Fitting a minibinder to a CGNR zinc finger protein

How does a small helical protein cover a surface that is greasy in one place and charged in the next? On this CGNR zinc finger domain-containing protein from Streptosporangiaceae, helices rich in alanine and leucine lie beside strands and loops bearing arginines, histidines and exposed backbone. A binder has to bury the nonpolar patches without stranding polar groups that would otherwise pair with water.

The target: MNELTVDRAHGRQVTPPATGPDRWTAIQEALAAAGLPRSDSLSPADADRLAGVAARLRPAFGAEARTEPVIEGLNQLLVRHGAVPNLHGHPDRSPVLAFHRADARLVDAWTADAATALAMVIGVGQGERLRSCEAANCERAFFDTTRNASRRFCGLSCQNRAKASAYRLRRAARTD

The starting minibinder, 63 residues long: MKSPFSKLFDEALESGNLDPYTLELAAFAQFMEVILSGGKFEEEEEPLKEIGKRAYERRFLDY

A model of the two together, with the target as the first chain:
Amino acid sequence: MNELTVDRAHGRQVTPPATGPDRWTAIQEALAAAGLPRSDSLSPADADRLAGVAARLRPAFGAEARTEPVIEGLNQLLVRHGAVPNLHGHPDRSPVLAFHRADARLVDAWTADAATALAMVIGVGQGERLRSCEAANCERAFFDTTRNASRRFCGLSCQNRAKASAYRLRRAARTD
Amino acid sequence: MKSPFSKLFDEALESGNLDPYTLELAAFAQFMEVILSGGKFEEEEEPLKEIGKRAYERRFLDY
């Protein structure tokens, strides 16, 4: 479910947040649900920018992910948000390679690193694993980690719904 | 042509396994997609979520 950008998840219609304060709240709740602290540096206006970012990242998942418009969109995000390799240093730990400037504001930092991650996954030939759920009424994006790159659904719930629907359709066809 | 290194390299490519760095980047990208969408992780996603969360924490502690 990618609710800043989609209307349906897991077979249910979901209304995306319509304004910056509601979008801000949705992002803060997602951070909390993931076990992360709230962001004090994110404003409602930033949440509006992030909704736009999410909409531009989403096409990298799914059957048309490696088309020229999608690649160009990722490149524009990289440029627009100042994506550069930056060896992120800490006094108490080994440095980590990030893709945002040390002084980047959070919107730019999140966008730069997310867009770079997608670009690198595509660039090493693993873009086929960037999937959009195939279940009816689900638009959830996911990364397929299966050995054969064969996962079609974002989770077991969606897989079970698809199996049940196929069974009902086959049974209905036999009785018609 | 017949180097032991070349054989090992070819076998790694043919296995279809995700290298740890690509897995970390993909896990991070999916993690951010869920966060940016205001969503939640499914139970089946917990191992990938943990990889993505760790990647996030290493890069965004100062925020």
């Amino acid at each position: 479910m990618n609710e800043l950008t989609v209307d349906r998840a897991h077979g249910r219609q979901v209304t995306p947040p319509a304004t910056g304060p509601d979008r801000w709240t949705a992002i803060q709740e997602a951070l909390a649900a993931a076990g992360l602290p709230r962001s004090d540096s994110l404003s409602p206006a930033d949440a509006d920018r992030l909704a736009g970012v999410a909409a531009r990242l989403r096409p990298a998942f799914g059957a048309e992910a490696r088309t020229e418009p999608v690649i160009e969109g990722l490149n524009q995000l990289l440029v627009r948000h100042g994506a550069v390799p930056n060896l992120h240093g800490h006094p108490d730990r080994s440095p980590v390679l990030a893709f945002h400037r040390a002084d980047a504001r959070l919107v730019d930092a999140w966008t730069a690193d997310a867009a770079t991650a997608l670009a690198m996954v595509i660039g090493v030939g693993q873009g086929e694993r960037l999937r959009s759920c195939e279940a009816a009424n689900c638009e959830r994006a996911f990364f397929d980690t299966t050995r054969n790159a064969s996962r079609r659904f974002c989770g077991l719930s969606c897989q079970n719904r698809a199996k049940a629907s196929a069974y009902r359709l086959r049974r209905a066809a036999r009785t018609d | 042509m017949k180097s032991p290194f070349s054989k090992l390299f070819d076998e790694a490519l043919e296995s279809g396994n995700l290298d740890p760095y690509t897995l970390e980047l993909a896990a991070f990208a999916q993690f951010m997609e869920v966060i940016l969408s205001g969503g939640k992780f499914e139970e089946e996603e917990e191992p990938l979520k943990e990889i993505g969360k760790r990647a996030y924490e290493r890069r965004f502690l100062d925020y």

Every structure and binding effect described here is a computer prediction, not a measurement. Each round makes one or two swaps in the baseline, the best design so far, and compares the result with it.

Round 1. E42W and E44Y replace two of the binder's acids with aromatics. E42, in a loop, hydrogen-bonds to target H10, while E44, in helix 3, rests against target L156 and bonds to its backbone. The pair is predicted to destabilize the complex severely. The variant has no reliable modelled position on the target, so its contacts cannot be read. Lost hydrogen bonds or added bulk could be responsible.

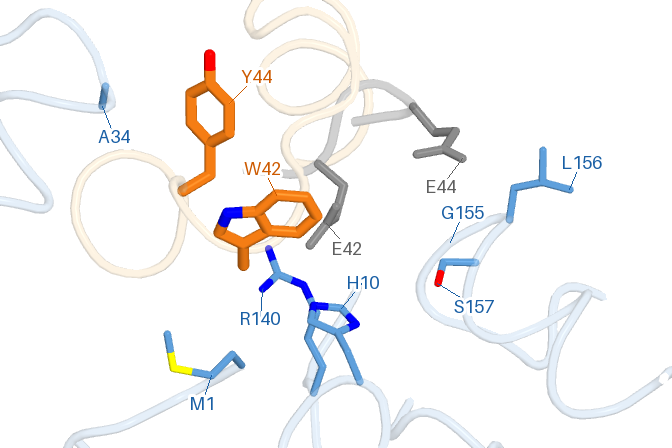
E42W and E44Y laid onto the earlier design's pose near target H10, R140 and L156, with old side chains gray, new ones orange and target residues blue. Here and below, any dashes link polar atoms that lie close in one sampled model; a bond that most other predictions lack is treated as absent in the text.

Round 2. L36F enlarges a helix 2 leucine that lies against target L50 and W110. Y56L removes a helix 3 tyrosine that touches target L36 and W110 and hydrogen-bonds to the latter. Together they are predicted to be highly damaging. The phenylalanine reaches further, adding target V53, L57, T111 and A114, but the new leucine loses W110 and only grazes target L36. Giving up the tyrosine's ring and hydrogen bond is a plausible cost, though either swap may contribute.

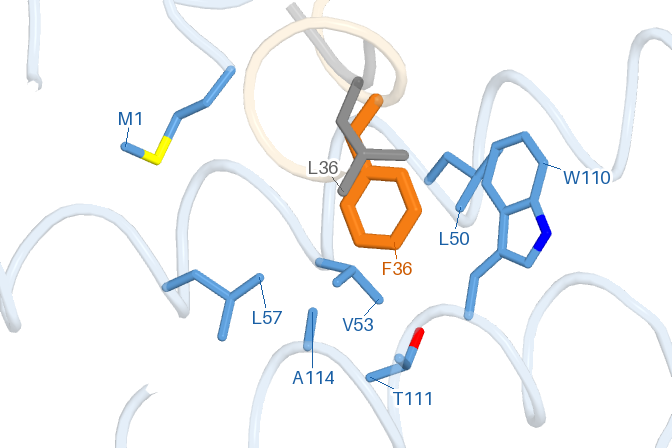
L36F among target L50, V53, L57 and W110.

Round 3. E33Y changes a helix 2 glutamate that hydrogen-bonds to target N2 and sits against target F61 and A141. This swap is predicted to stabilize the complex, and it enters the baseline. The tyrosine keeps A141 and settles against target A54 and R58. An aromatic ring probably suits these largely nonpolar surroundings better than a carboxylate, which is costly to strip of water.

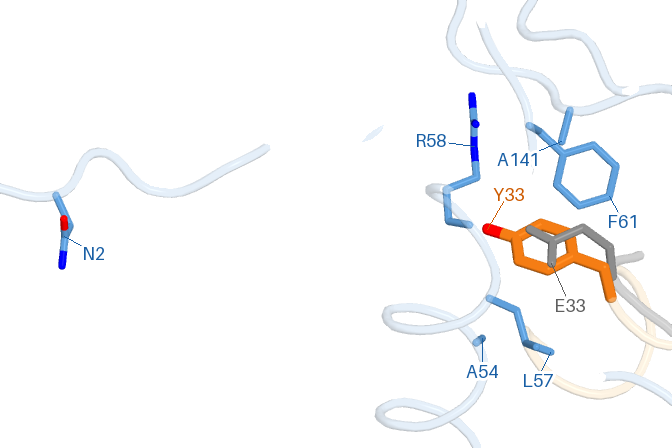
E33Y with target N2, A54, R58, F61 and A141.

Round 4. F60H puts a more polar ring in the binder's tail loop, where phenylalanine lies across target H100, A109, W110 and D113. The prediction is that this is damaging, so phenylalanine stays. Histidine makes only glancing contact with H100 and leaves the rest of the patch. It seems too polar to take over a job that depends on nonpolar surface.

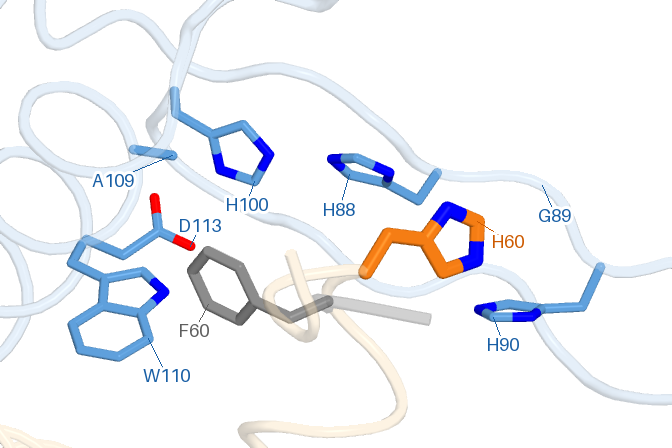
F60H beside target H100, A109, W110 and D113.

Round 5. M32I alters a helix 2 methionine that touches target W110 and A114. E42K reverses the charge of a glutamate that contacts target H10 and now forms a salt bridge with target R140. The combination is predicted to be advantageous, and both swaps carry forward. Isoleucine keeps the old partners and adds target D113, while lysine lies along target R140 and C154. Nearby, binder Y33 gains target L57, and binder L36 gains target V53 and A54. Closer seating of helix 2 may outweigh the lost salt bridge, but the credit cannot be divided between the swaps.

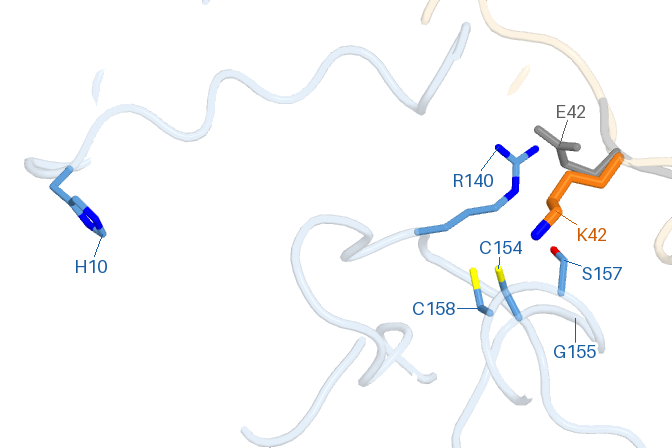
E42K near target H10, R140 and C154.

Round 6. L8I changes a helix 1 residue with no lasting target contact. Alongside it, L36F replaces the leucine now nestled among target L50, V53, A54 and W110. The pair is predicted to destabilize the complex. Isoleucine stays off the interface, and phenylalanine keeps the leucine's partners while adding target L57, so the contacts do not explain the setback. A rigid ring may fit awkwardly, or the β-branched isoleucine may unsettle its own helix.

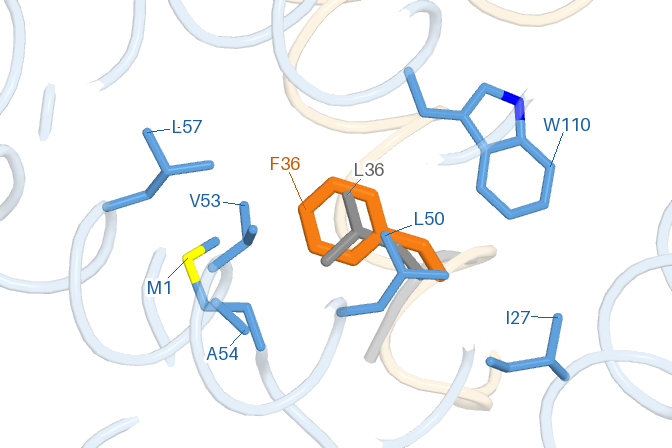
L36F surrounded by target L50, V53, A54, L57 and W110.

Round 7. Y33V shrinks the tyrosine that covers target A54, L57 and R58, and V34W enlarges its neighbor, which only brushes target R140. Heavy damage to binding is predicted. Valine abandons the tyrosine's patch and touches target M1 instead, while tryptophan merely skims target A30 and R140. The likely problem is that bulk has left a position that uses it for one that does not, although the two effects are not separated.

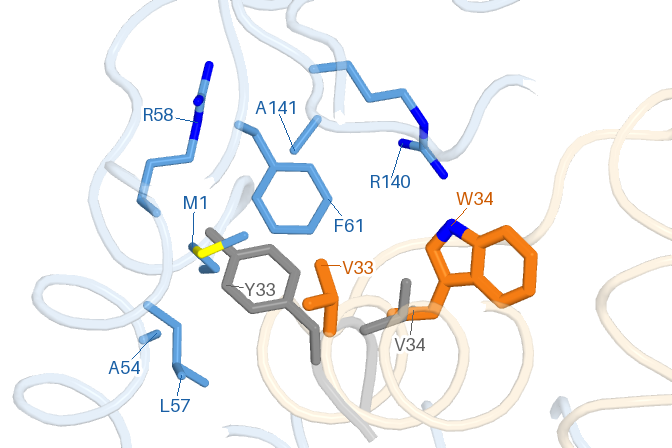
Y33V and V34W with target M1, A54, L57, R58 and R140.

Round 8. L25I moves the branch point of a helix 2 side chain resting on target A117 and M120. It is predicted to be tolerated, with no clear gain, and the baseline keeps leucine. Isoleucine touches the same residues, suggesting that this patch accepts nonpolar surface without demanding an exact shape.

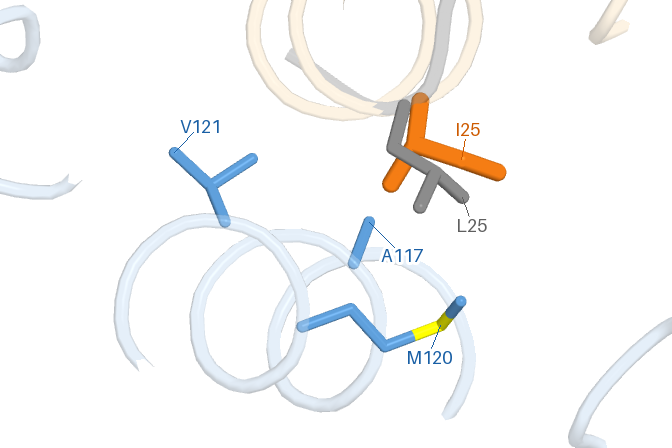
L25I against target A117, M120 and V121.

Round 9. L36M offers a flexible, unbranched chain in place of the leucine among target L50, V53, A54 and W110. Predicted stability is essentially unchanged, and the swap is not kept. Methionine preserves those contacts and extends to target L57. It can presumably bend to fit the pocket, but the extra reach brings no evident benefit.

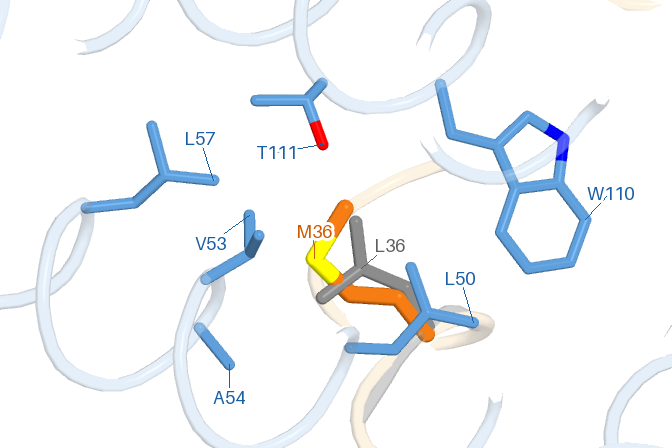
L36M in the pocket of target L50, V53, A54, L57 and W110.

Round 10. F60Y adds a hydroxyl to the ring that sits on target H100, L106, A109, W110 and D113. The complex is predicted to tolerate it without improving, so the baseline stands. Tyrosine keeps the packing and hydrogen-bonds to D113 and the backbone of A109 and W110. Those bonds may only repay the cost of taking the hydroxyl out of water. Unlike histidine, tyrosine retains a benzene-like face for the patch.

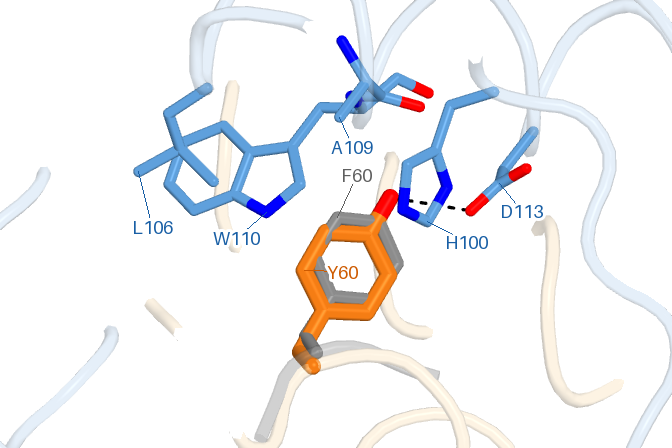
F60Y with target H100, L106, A109, W110 and D113.

Round 11. Two swaps fall in helix 2: T22I, where threonine touches target V121 and Q126, and I32Y, where isoleucine meets target W110, D113 and A114. They are predicted to destabilize the complex greatly. I22 trades Q126 for target V124. Y32 loses D113 but bonds to the backbone of target W110 and T111, and binder Y56 loses its hydrogen bond to W110. A large ring at 32 may disturb the arrangement around that tryptophan, though T22I cannot be cleared.

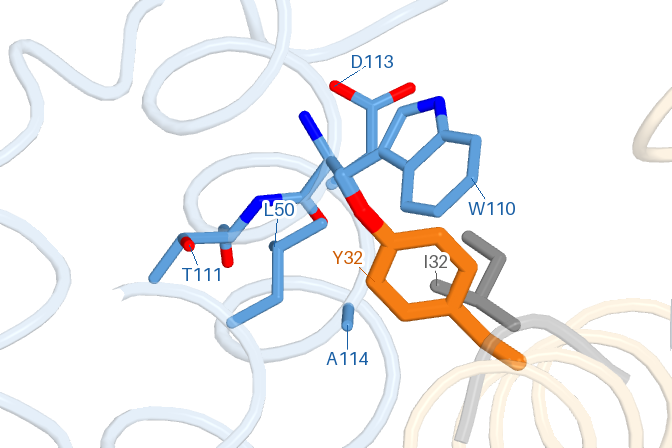
I32Y next to target W110, T111, D113 and A114.

Round 12. L36R brings a positive charge to the binder position enclosed by target L50, V53, A54 and W110. On its own, this swap is predicted to be severely damaging. No dependable binding arrangement emerges, leaving no new contacts to inspect. The probable cause is that a long, charged side chain has no partner in a pocket that accommodates leucine or methionine.

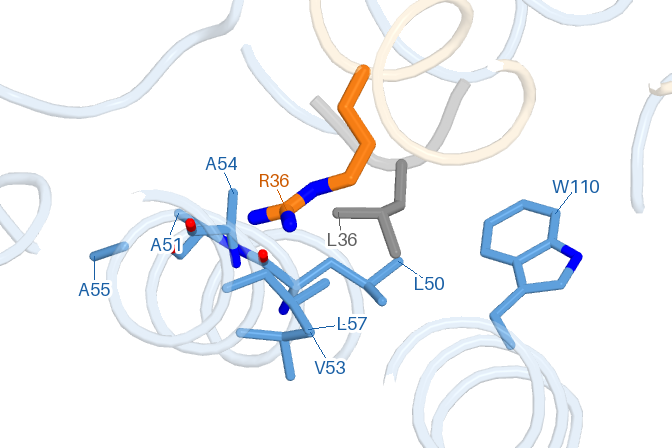
L36R laid onto the earlier design's pose, near target L50, V53, A54 and W110.

Round 13. R58K exchanges one basic residue for another in the binder's helix 3, where arginine leans on target V96. The predicted effect is neutral, and arginine remains. Lysine leans on V96 too, so the contact probably relies on the hydrocarbon stem that both side chains share.

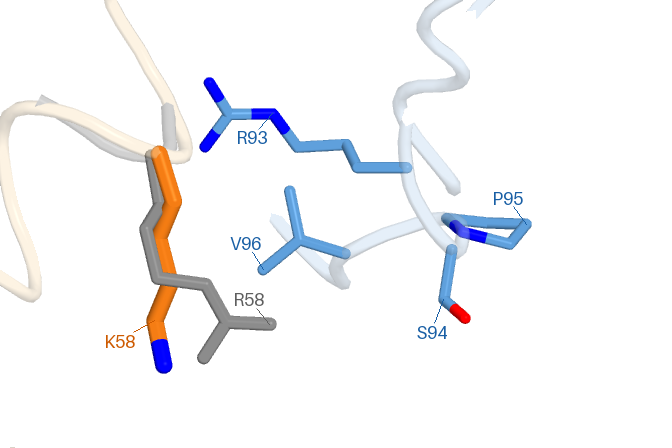
R58K beside target P95 and V96.

Round 14. L13Q and G16S both lie in the binder's helix 1, and neither original residue holds a steady contact with the target. The two are predicted to stabilize the complex, and they join the baseline. Q13 remains off the interface, but S16 touches target T145 and bonds through its backbone to target R129. Binder S15 also gains a backbone-to-backbone hydrogen bond with target R147. Since these bonds use the binder's main chain, the benefit may come from repositioning the end of the helix, an effect either swap could have.

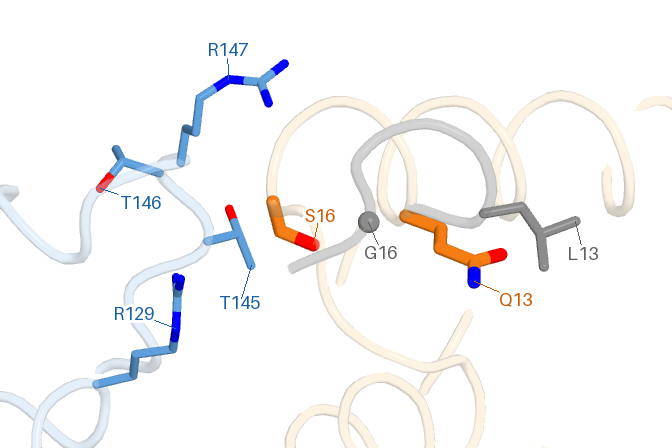
G16S and L13Q, with the old binder laid onto the new pose, near target R129, T145 and R147.

Round 15. L8A trims a binder leucine that has no consistent target partner, and L25Y enlarges the one on target A117 and M120. Both together are predicted to be tolerated, but the baseline does not move. Alanine stays clear of the target, and tyrosine uses the same patch as leucine and isoleucine did. Position 25 appears to have room to spare, with little reward for filling it.

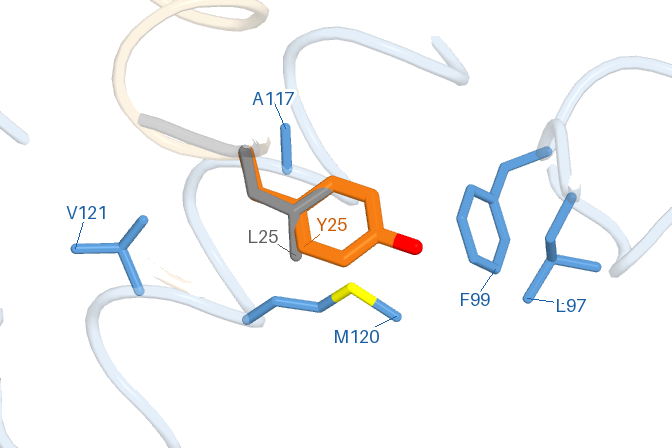
L25Y near target F99, A117 and M120.

Round 16. L36M is now tried in the baseline carrying Q13 and S16, where the leucine still contacts target L50, V53, A54 and W110. Once again the prediction shows no appreciable change, and leucine is retained. Methionine adds target L57 as before, supporting the idea that either aliphatic chain fills this pocket adequately.

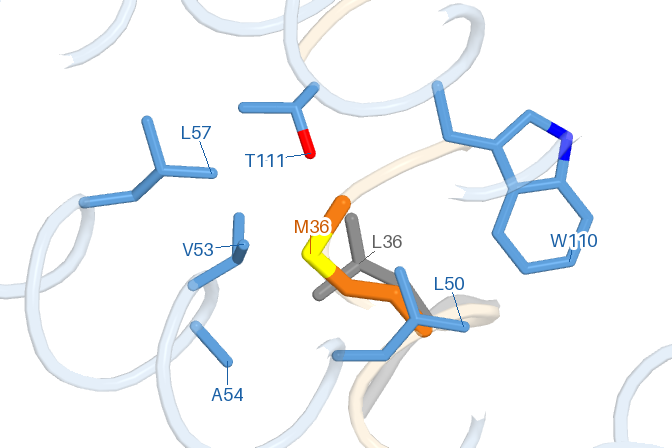
L36M with target L50, V53, A54, L57 and W110.

Round 17. L18Q makes a loop residue polar where it lies against target Q126, R129 and F143. E45F replaces a helix 3 glutamate that forms a salt bridge with target R140. A large loss of stability is predicted for the complex. Glutamine keeps R129 and F143 but lets go of Q126, and binder S16 loses its bond to R129. Phenylalanine hardly reaches target R151 and C154. Poorer nonpolar cover and the missing salt bridge could each be to blame.

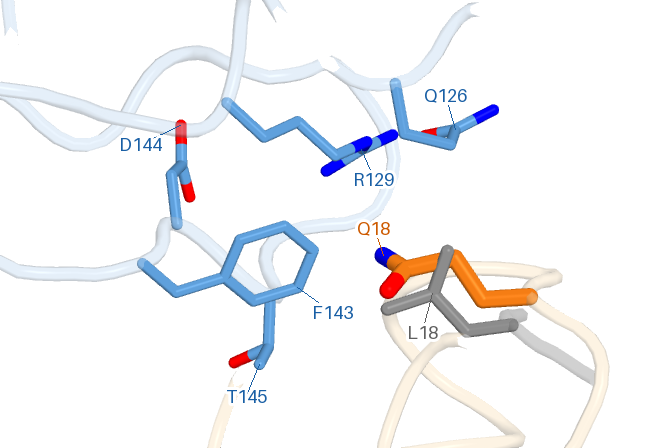
L18Q beside target Q126, R129 and F143.

Round 18. In the binder's tail, F60L removes the ring that spans target H100, L106, A109, W110 and D113, while D62E lengthens an acid in marginal contact with target H88. The pair is predicted to be tolerated, with no advantage, and is set aside. Leucine gives up H100 and L106 but holds the rest, and glutamate remains peripheral. Taken with the histidine and tyrosine results, this suggests that nonpolar contact matters more at 60 than aromaticity does.

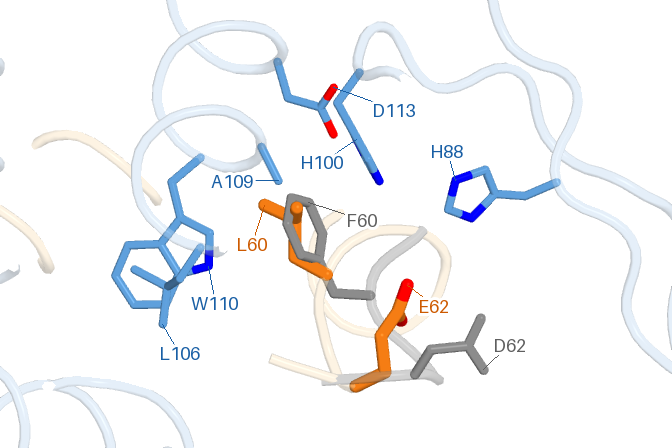
F60L and D62E near target H88, H100, A109, W110 and D113.

Round 19. R58P and R59E replace neighboring arginines in the binder's helix 3. Both touch target V96, and R59 also meets target A98 and hydrogen-bonds to the backbone of target L97. The swaps are predicted to be very damaging. Proline shifts toward target H90 and R93. Glutamate keeps V96 and A98 and adds target H88, but loses the backbone bond. Proline may distort the helix, and a carboxylate cannot donate hydrogen bonds as arginine does, so either could explain the result.

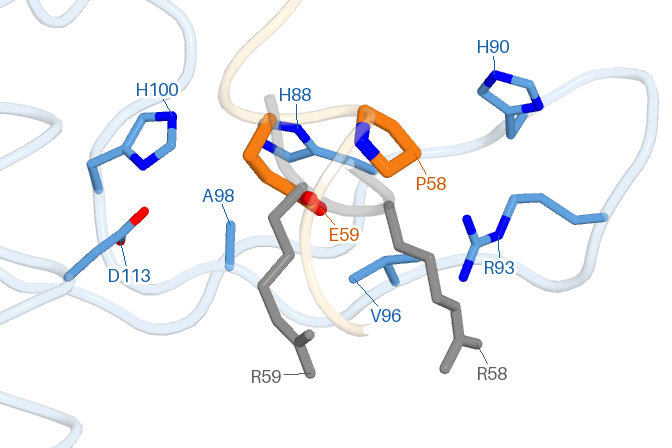
R58P and R59E among target H88, H90, R93, V96 and A98.

The best design overall comes from round 14 and carries L13Q, G16S, M32I, E33Y and E42K. Its complex is predicted to be far more stable than the starting one, with a confidently modelled interface, though whether it really binds is unknown.

The final sequence: MKSPFSKLFDEAQESSNLDPYTLELAAFAQFIYVILSGGKFKEEEEPLKEIGKRAYERRFLDY

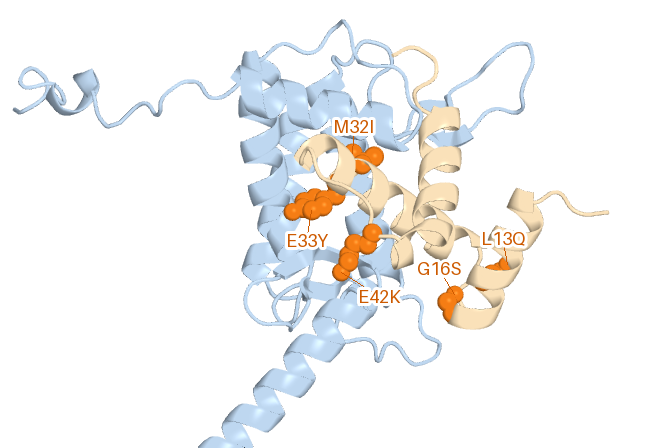
The whole final complex, with the target pale blue, the binder pale orange and side chains that differ from the start as orange spheres.

What does this target want? The predictions favor a nonpolar face on binder helix 2, set against the target's helices. Position 36 suits leucine or methionine in the pocket of target L50, V53, A54 and W110. Position 33 favors tyrosine over glutamate, the only gain traced to a single swap. Isoleucine at 32 belongs to an improved pair, while 25 accepts varied hydrophobic shapes. In the tail, 60 needs nonpolar surface against target A109 and W110, which phenylalanine, tyrosine or leucine can supply.

Around that core, the predictions favor keeping binder L18 on target F143, Y56 bonded to target W110, E45 paired with target R140, and E44 and R59 bonded to target backbone. They also favor binder Q13 with S16, and K42 alongside I32. All of this evidence comes from paired swaps, so it is less certain for any one position. Arginine or lysine serves at 58.

The clearest things to avoid are arginine at 36 and histidine at 60. Phenylalanine at 36, tyrosine at 32, tryptophan at 34, aromatics at 42 and 44, and proline at 58 are suspect, having appeared only in pairs predicted to be damaging. Extra contacts alone do not earn a better prediction here: the side chain has to match both the space and the polarity of its patch.